# Binder design notes: farnesyl pyrophosphate synthase (Nematocera)

Target sequence: MEQYKTIAIHKTGSGYYLTIASALHLAGYTSPEIFQQAKEILLDIGLFFQIQDDFIDCFGDPKLTGKIGTDIKDGKCTWLSVTCVQRATDAQKEIMREYFGKDDTKAVARVKQLYEELCLPDIYATYEEEFSKRIKRQIDQISQKIPGKIFLFILDKIFKRNL

Starting design, an 85-residue minibinder: LLEILLMMIRSAARIIKLEQSGDYDEDEFNEAKDRFDEALDLFQEEPRERRRRSGGRDSREQFREIFEEEERRRRRRHDDDDDNN

Predicted complex (target, then binder):
């Protein structure tokens, strides 16, 4: 899981931080404490964005996403595949060994069924709720020191993706 | 990517400066917000496109490493159980 999180932060979280930190510099902020607080918020947002993207690829409504997911057939390291392997029994790991990463509709369906048997959608829903509470508190805290609406605009776009 | 980041930086800086002033024209603020929203849409879509277009070589390799690590942990537990008998 930590390898997954490190790569997700590098891929998406650093982009969020780079852009907003640059904007804060242009607006005249220089305090190291403010930039550390912003970094924590924006890297956490980037991590959540990647986890959400992984979840939607498998469990998202194709009518809303406009596509059929490919992560299972491509054998990708995702929040779902990593969480599955961490929680799987030996028999369930054998299912992953046999069916994961195969370009076969029945194999993909079997892996998705395994994700459901492991309650990964419920685990994701719990994580999303905990993230929402945590990130809103962090935004409230930094908003006492800097203009905080920019973080709310980012957060709103992320949560609207689920509709 | 660089153009999207610059658009996002400029519009974010404008929003922050207007909010910081505390006495801003609502039309100016909404214009800046609209520009930021457009840049943010492009920014969020760009990572998805790179992810989809990538053959996922690094991602498949990362998963194989994680799975093989779990198999090594299992083999060690199995060997320990045999030794303890």
């Amino acid at each position: 899981m930590e390898q997954y999180k490190t790569i997700a932060i590098h891929k998406t979280g650093s982009g969020y931080y780079l852009t907003i930190a640059s904007a804060l510099h242009l607006a005249g902020y220089t305090s190291p404490e403010i930039f550390q607080q912003a970094k924590e918020i924006l890297l956490d947002i980037g991590l959540f964005f990647q986890i959400q993207d992984d979840f939607i690829d498998c469990f998202g409504d194709p009518k809303l996403t406009g596509k059929i997911g490919t992560d299972i057939k491509d054998g990708k390291c995702t929040w779902l595949s990593v969480t599955c392997v961490q929680r799987a029994t030996d028999a369930q790991k054998e299912i992953m060994r046999e069916y994961f990463g195969k370009d076969d509709t029945k194999a993909v369906a079997r892996v998705k069924q395994l994700y459901e048997e492991l309650c990964l959608p419920d685990i994701y829903a719990t994580y999303e709720e905990e993230f929402s509470k945590r990130i809103k508190r962090q935004i409230d805290q930094i908003s006492q020191k800097i203009p905080g609406k920019i973080f709310l605009f980012i957060l709103d776009k992320i949560f609207k993706r689920n509709l | 990517l660089l153009e999207i980041l610059l658009m996002m930086i400029r519009s974010a800086a404008r929003i922050i400066k207007l909010e910081q002033s505390g006495d801003y024209d609502e039309d100016e603020f909404n214009e800046a917000k609209d520009r930021f929203d457009e840049a943010l849409d492009l920014f969020q879509e760009e990572p998805r496109e790179r992810r989809r277009r990538s053959g996922g070589r690094d991602s498949r390799e990362q998963f194989r490493e994680i799975f093989e690590e779990e198999e090594r942990r299992r083999r060690r537990r199995h060997d320990d159980d045999d030794d303890n008998n």

Every structure and every outcome on this page is computed, and no experiment has yet tested any of them.

## 1. A13L

The first substitution is A13L, made on the starting design. Ala13 sits in the binder's first helix, where its small side chain packs against Ala23 and Leu26 of the target.

The change is computed to be neutral, so the starting design remains the current lead. Leu13 keeps both contacts and adds target Ala27, but nearby Ile16 loses its packing on Ala27 and Pro147. The larger side chain probably gains surface in one place at the expense of its neighbor.

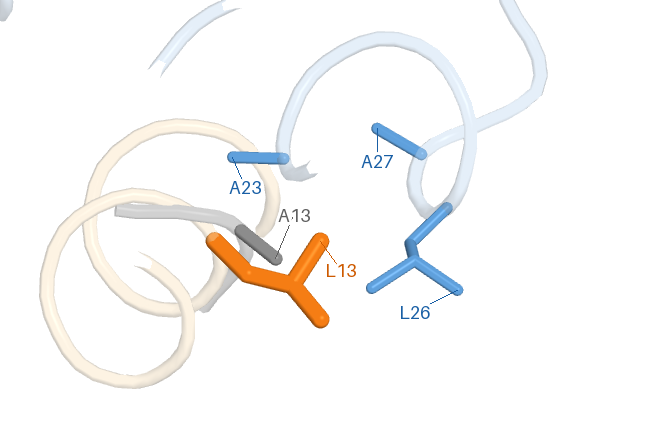
Close-up of A13L, with the old side chain in gray, the new one in orange and the target's Ala23, Leu26 and Ala27 in blue. Here and below, any dashes link polar atoms that lie close in one sampled model; the text follows the consensus of the predictions, so the two can differ.

## 2. Q44H

This design carries Q44H. Gln44 lies in the binder's second helix, hydrogen-bonded to target Tyr16 and packed on target Phe49.

The modelled interaction gets stronger, and Q44H is carried forward in the new current lead. His44 keeps the hydrogen bond to Tyr16 and the packing on Phe49, and now packs on Tyr16 as well. A likely reason is that histidine's flat aromatic ring suits a spot lined by two aromatic residues while still offering a polar group.

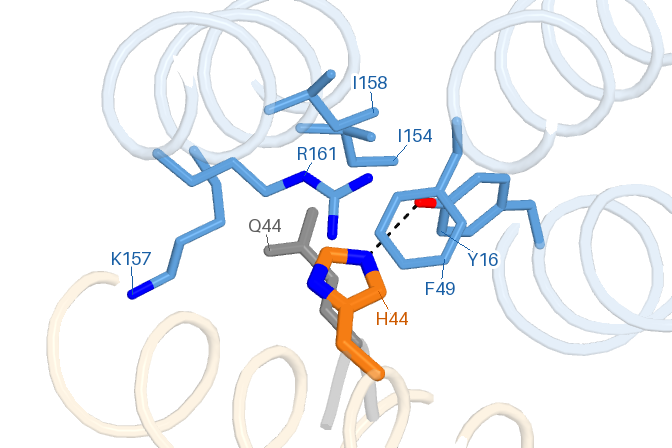
Close-up of Q44H, with target residues Tyr16, Phe49, Ile154, Lys157, Ile158 and Arg161.

## 3. Q62L

Next comes Q62L, further along the second helix. Gln62 packs on Ile7 and Cys77 of the target, with no hydrogen bond to either.

Predicted binding stays level with the current lead, which is kept. Leu62 holds on to Cys77 but exchanges Ile7 for target Gln3, and the binder's Arg60 loses a hydrogen bond to the backbone of target Lys73. Leucine is more nonpolar than glutamine, but here it seems only to trade one contact for another.

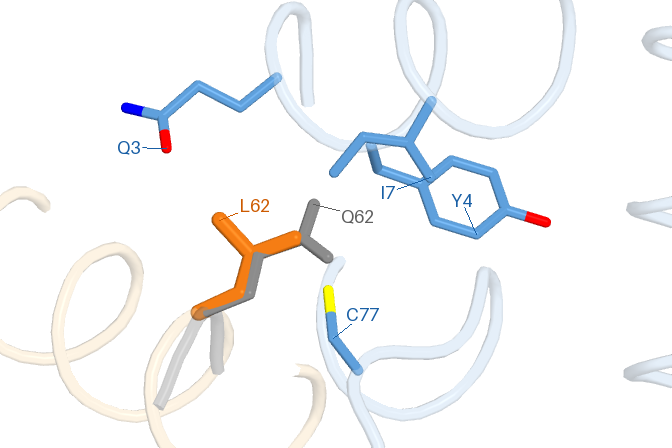
Close-up of Q62L, with target residues Gln3, Tyr4, Ile7 and Cys77.

## 4. R74S

R74S changes a residue near the end of the second helix. Arg74 packs on target Asp90 and forms a salt bridge with it, but also sits close to target Lys93, which carries the same positive charge.

The substitution is expected neither to help nor to hurt, and the current lead stands. Ser74 replaces the salt bridge with a hydrogen bond to Asp90. The attraction to Asp90 may have been partly offset by repulsion from Lys93, leaving little to lose.

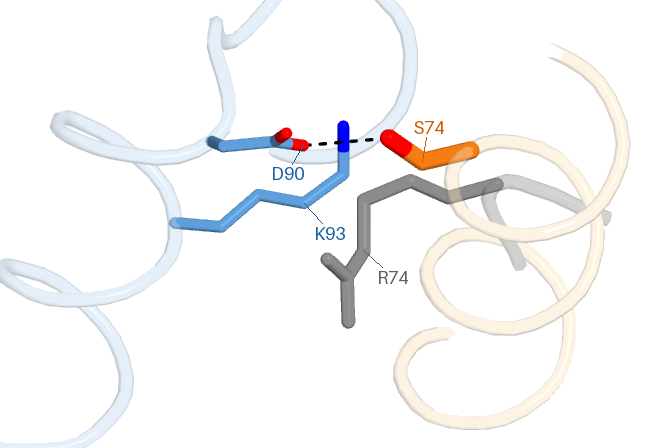
Close-up of R74S, with target residues Asp90 and Lys93.

## 5. P47I

In this design, P47I replaces a proline within the second helix. Pro47 has no steady contact with the target.

P47I is predicted to boost binding, and it joins Q44H in the new current lead. Ile47 makes only light contact with Lys11, Thr12 and Phe49 of the target, while three other binder residues, Leu5, Ile16 and Phe36, each lose a contact. The contacts alone therefore do not explain the gain. Part of it may come from the helix itself, since proline lacks the backbone N–H that helices use for hydrogen bonding.

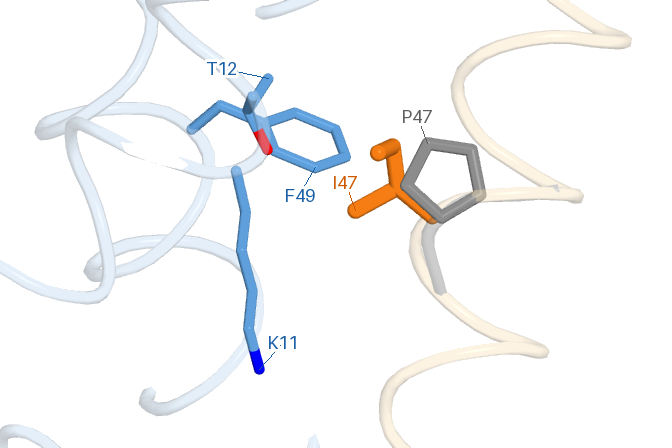
Close-up of P47I, with target residues Lys11, Thr12 and Phe49.

## 6. A13L, on the new lead

A13L returns, now alongside Q44H and P47I. As before, Ala13 packs on target Ala23 and Leu26.

The result is again a tie, and the current lead keeps Ala13. Leu13 reaches Ala27 once more, but Lys17 of the binder gives up its packing on Leu26 and Ala27, and Ile16 gives up Ile150. The pattern resembles the earlier attempt: a bulkier side chain appears to displace contacts its neighbors were already making.

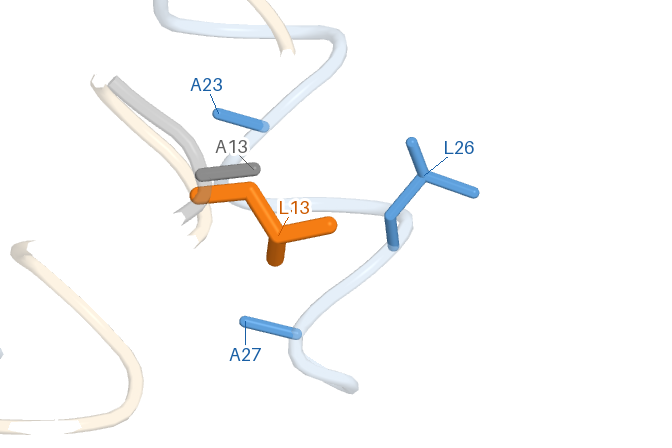
Close-up of A13L on the later lead, with target residues Ala23, Leu26 and Ala27.

## 7. Q20A

Q20A trims a polar residue in the first helix. Gln20 hydrogen-bonds to target Tyr29 and to the backbone of target Ala27, and packs on Tyr29.

Despite that, binding is predicted to hold steady, and the current lead is unchanged. Ala20 loses both hydrogen bonds and only grazes Tyr29 and Pro147. One plausible reading is that these hydrogen bonds add little overall, because water can satisfy the same polar groups when the partners are apart.

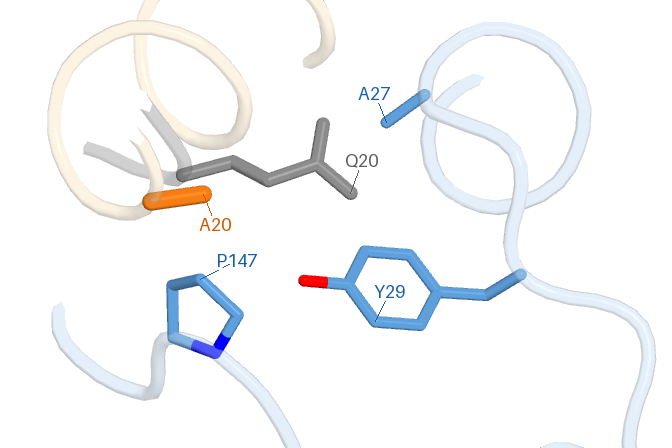
Close-up of Q20A, with target residues Ala27, Tyr29 and Pro147.

## 8. Q62I

Q62I tests a branched side chain where Gln62 packs on target Ile7 and Cys77.

The design is computed to be on a par with the current lead, which stays in place. Ile62 keeps both contacts and adds Gln3, yet Arg60 loses hydrogen bonds to the backbone of target Lys73 and Gly101. The extra nonpolar contact may be offset by those polar losses next door.

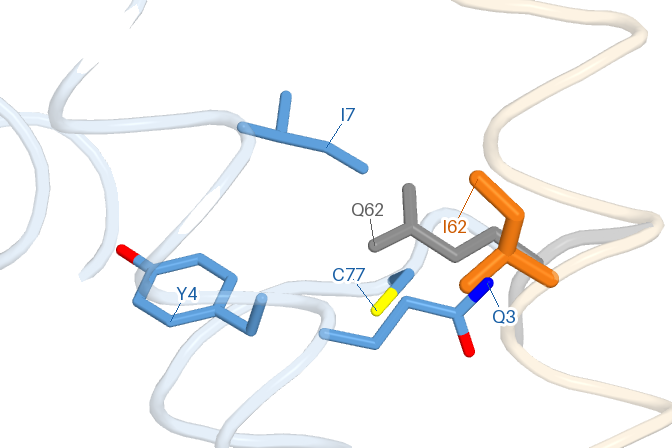
Close-up of Q62I, with target residues Gln3, Tyr4, Ile7 and Cys77.

## 9. I15M

I15M swaps one nonpolar side chain for another in the first helix. Ile15 packs on Ile150 and Phe153 of the target.

No real change is predicted, so Ile15 stays in the current lead. Met15 retains Ile150 but loses Phe153, and three other binder residues, Ala12, Phe29 and Leu40, each drop a contact, while Asp37 gains packing on Phe153. The nonpolar character is preserved, which may be why the lost contacts cost so little.

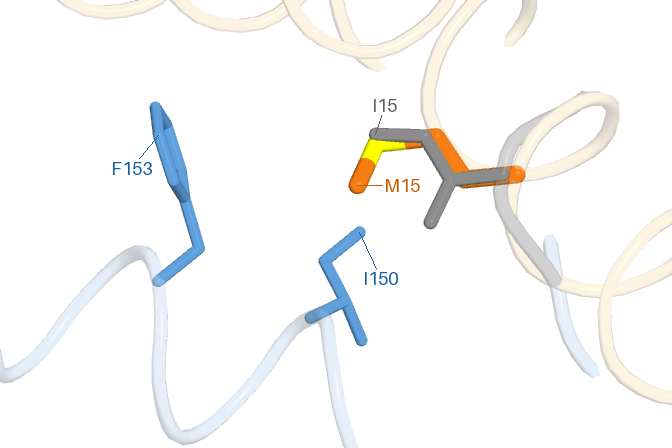
Close-up of I15M, with target residues Ile150 and Phe153.

## 10. D41E

D41E lengthens an acidic side chain in the second helix. Asp41 forms a salt bridge with target Lys157.

The modelled interaction is essentially unchanged, and the current lead is retained. Glu41 keeps the salt bridge and also packs on Lys157, but the binder's Asp37 loses its own salt bridge with that same lysine. The two acids probably compete for one positive charge, so a gain at one is a loss at the other.

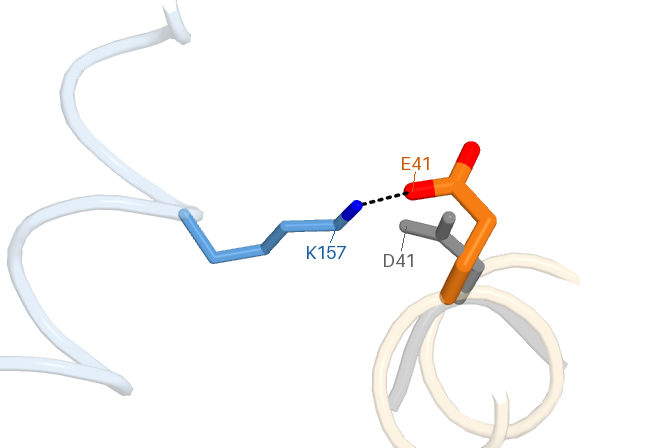
Close-up of D41E, with target residue Lys157.

## 11. R74V

R74V puts a nonpolar residue in place of Arg74, which has its salt bridge to target Asp90 and its unfavorable closeness to Lys93.

The outcome is another draw, and the current lead keeps Arg74. Val74 loses Asp90 altogether and only brushes Lys93. As with serine, removing the arginine takes away an attraction and a repulsion together, which may be why the balance hardly moves.

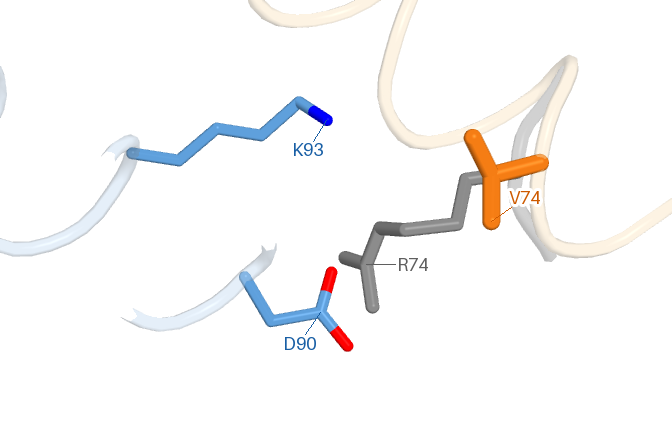
Close-up of R74V, with target residues Asp90 and Lys93.

## 12. R52K

R52K exchanges one positively charged residue for another in the second helix. Arg52 makes only slight contact with target Lys76.

The substitution is computed to be neither favorable nor unfavorable, and the current lead remains. Lys52 has the same slight contact with Lys76. Nearby, Arg60 loses hydrogen bonds to the backbone of Lys73 and Gly101, while Ser59 gains a backbone-to-backbone one with Cys77. With charge conserved and little contact to begin with, a small effect is unsurprising.

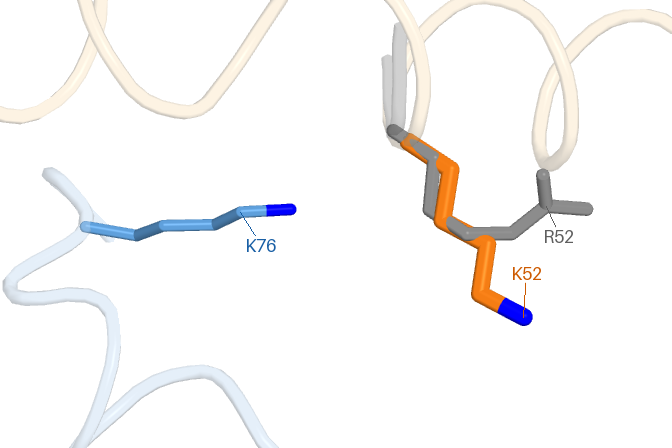
Close-up of R52K, with target residue Lys76.

## 13. Q62L, on the new lead

Q62L is tried again, this time with P47I also present. Gln62 still packs on target Ile7 and Cys77.

Binding is once more predicted to be about equal, and Gln62 stays. Leu62 again takes up Gln3, keeps Cys77 and lets go of Ile7. Together with the isoleucine result, this suggests that the site tolerates nonpolar side chains without rewarding them.

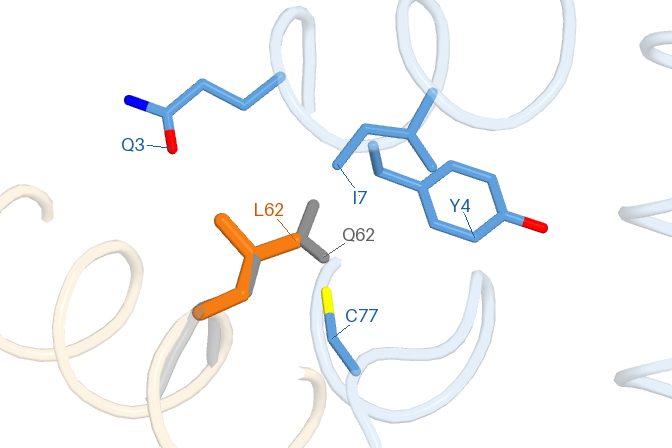
Close-up of Q62L on the later lead, with target residues Gln3, Tyr4, Ile7 and Cys77.

## 14. M8D

M8D places an acid in the first helix, where Met8 packs on target Thr19.

This substitution is predicted to diminish binding, and the current lead keeps Met8. Asp8 still touches Thr19, so the listed contact does not account for the drop, although His44 also loses its packing on Tyr16. The likely cost is burying a negative charge where a nonpolar side chain had been, with no positively charged partner gained in return.

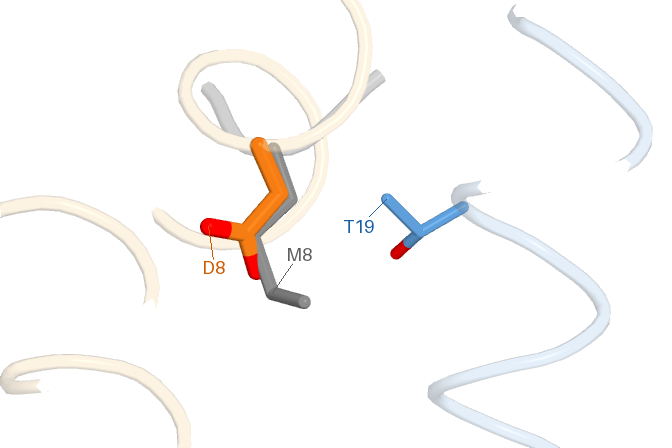
Close-up of M8D, with target residue Thr19.

## 15. L40F

L40F enlarges a nonpolar side chain in the second helix. Leu40 packs on Ile154 and Lys157 of the target.

The modelled interaction gets weaker, and the current lead keeps Leu40. Phe40 holds both contacts and adds Tyr16, but elsewhere Ile15 loses Ile150, Lys17 loses Leu26 and Phe36 loses Phe153. The bulkier ring probably fits less well here and disturbs the packing around it.

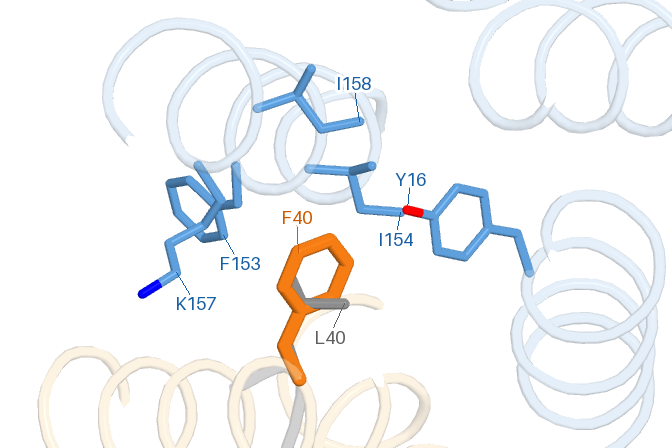
Close-up of L40F, with target residues Tyr16, Phe153, Ile154, Lys157 and Ile158.

## 16. R74W

R74W brings a large aromatic side chain to the position where Arg74 pairs with target Asp90 near Lys93.

It is expected to make no clear difference, so the current lead is not replaced. Trp74 still packs on Asp90 but gives up the salt bridge. Serine, valine and tryptophan all come out level with arginine, which suggests that this position carries little of the predicted binding.

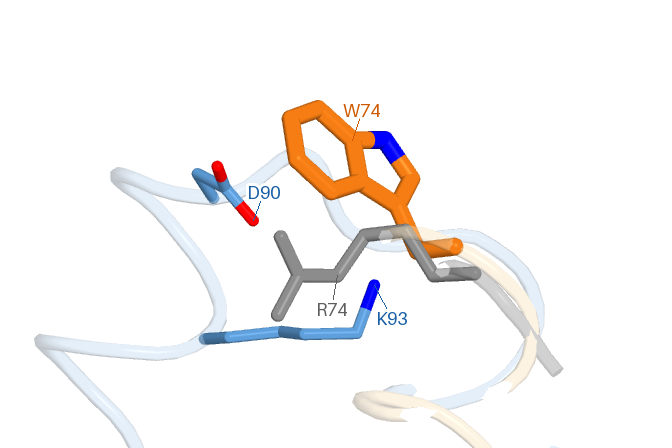
Close-up of R74W, with target residues Asp90 and Lys93.

## The best design

The overall best is the starting design with Q44H and P47I, and it is predicted to bind better than the start.

Best design: LLEILLMMIRSAARIIKLEQSGDYDEDEFNEAKDRFDEALDLFHEEIRERRRRSGGRDSREQFREIFEEEERRRRRRHDDDDDNN

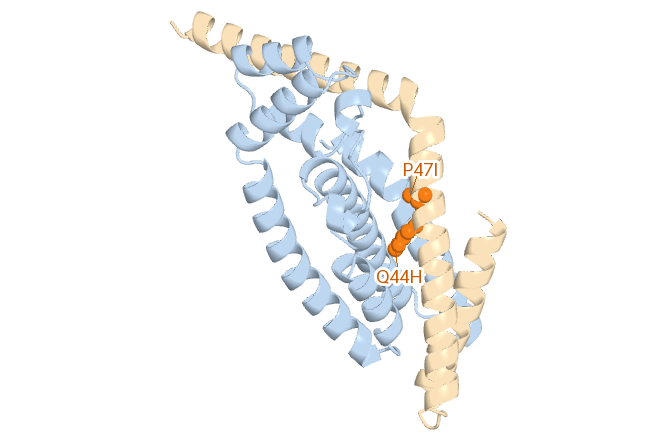
The whole complex, with the target in pale blue, the binder in pale orange and the side chains that differ from the start as orange spheres.

## What this target wants from a binder

The predictions favor a two-helix interface with a nonpolar core. On the first helix, Met8, Ile9, Ala13 and Ile16 face Thr19, Ala23 and Ile150 of the target; on the second, Phe36 and Leu40 cover Ile154, while Phe63 and Phe67 pack around Val85. Most of these were never varied, so their importance is inferred from contacts alone.

Where substitutions were tried, position 44 favors a side chain that is both aromatic and able to hydrogen-bond, beside Tyr16 and Phe49. Position 47 favors isoleucine over proline, for reasons the contacts only partly show. Position 8 is best kept nonpolar, without an acid, and position 40 favors leucine over the bulkier phenylalanine.

Acids at 37 and 41 suit Lys157, and either aspartate or glutamate serves at 41. Positions 13, 15, 20, 52, 62 and 74 tolerate every change tried, so they offer freedom more than gains. The broader caution is that an added contact is no guarantee: several substitutions here gain one while their neighbors lose others.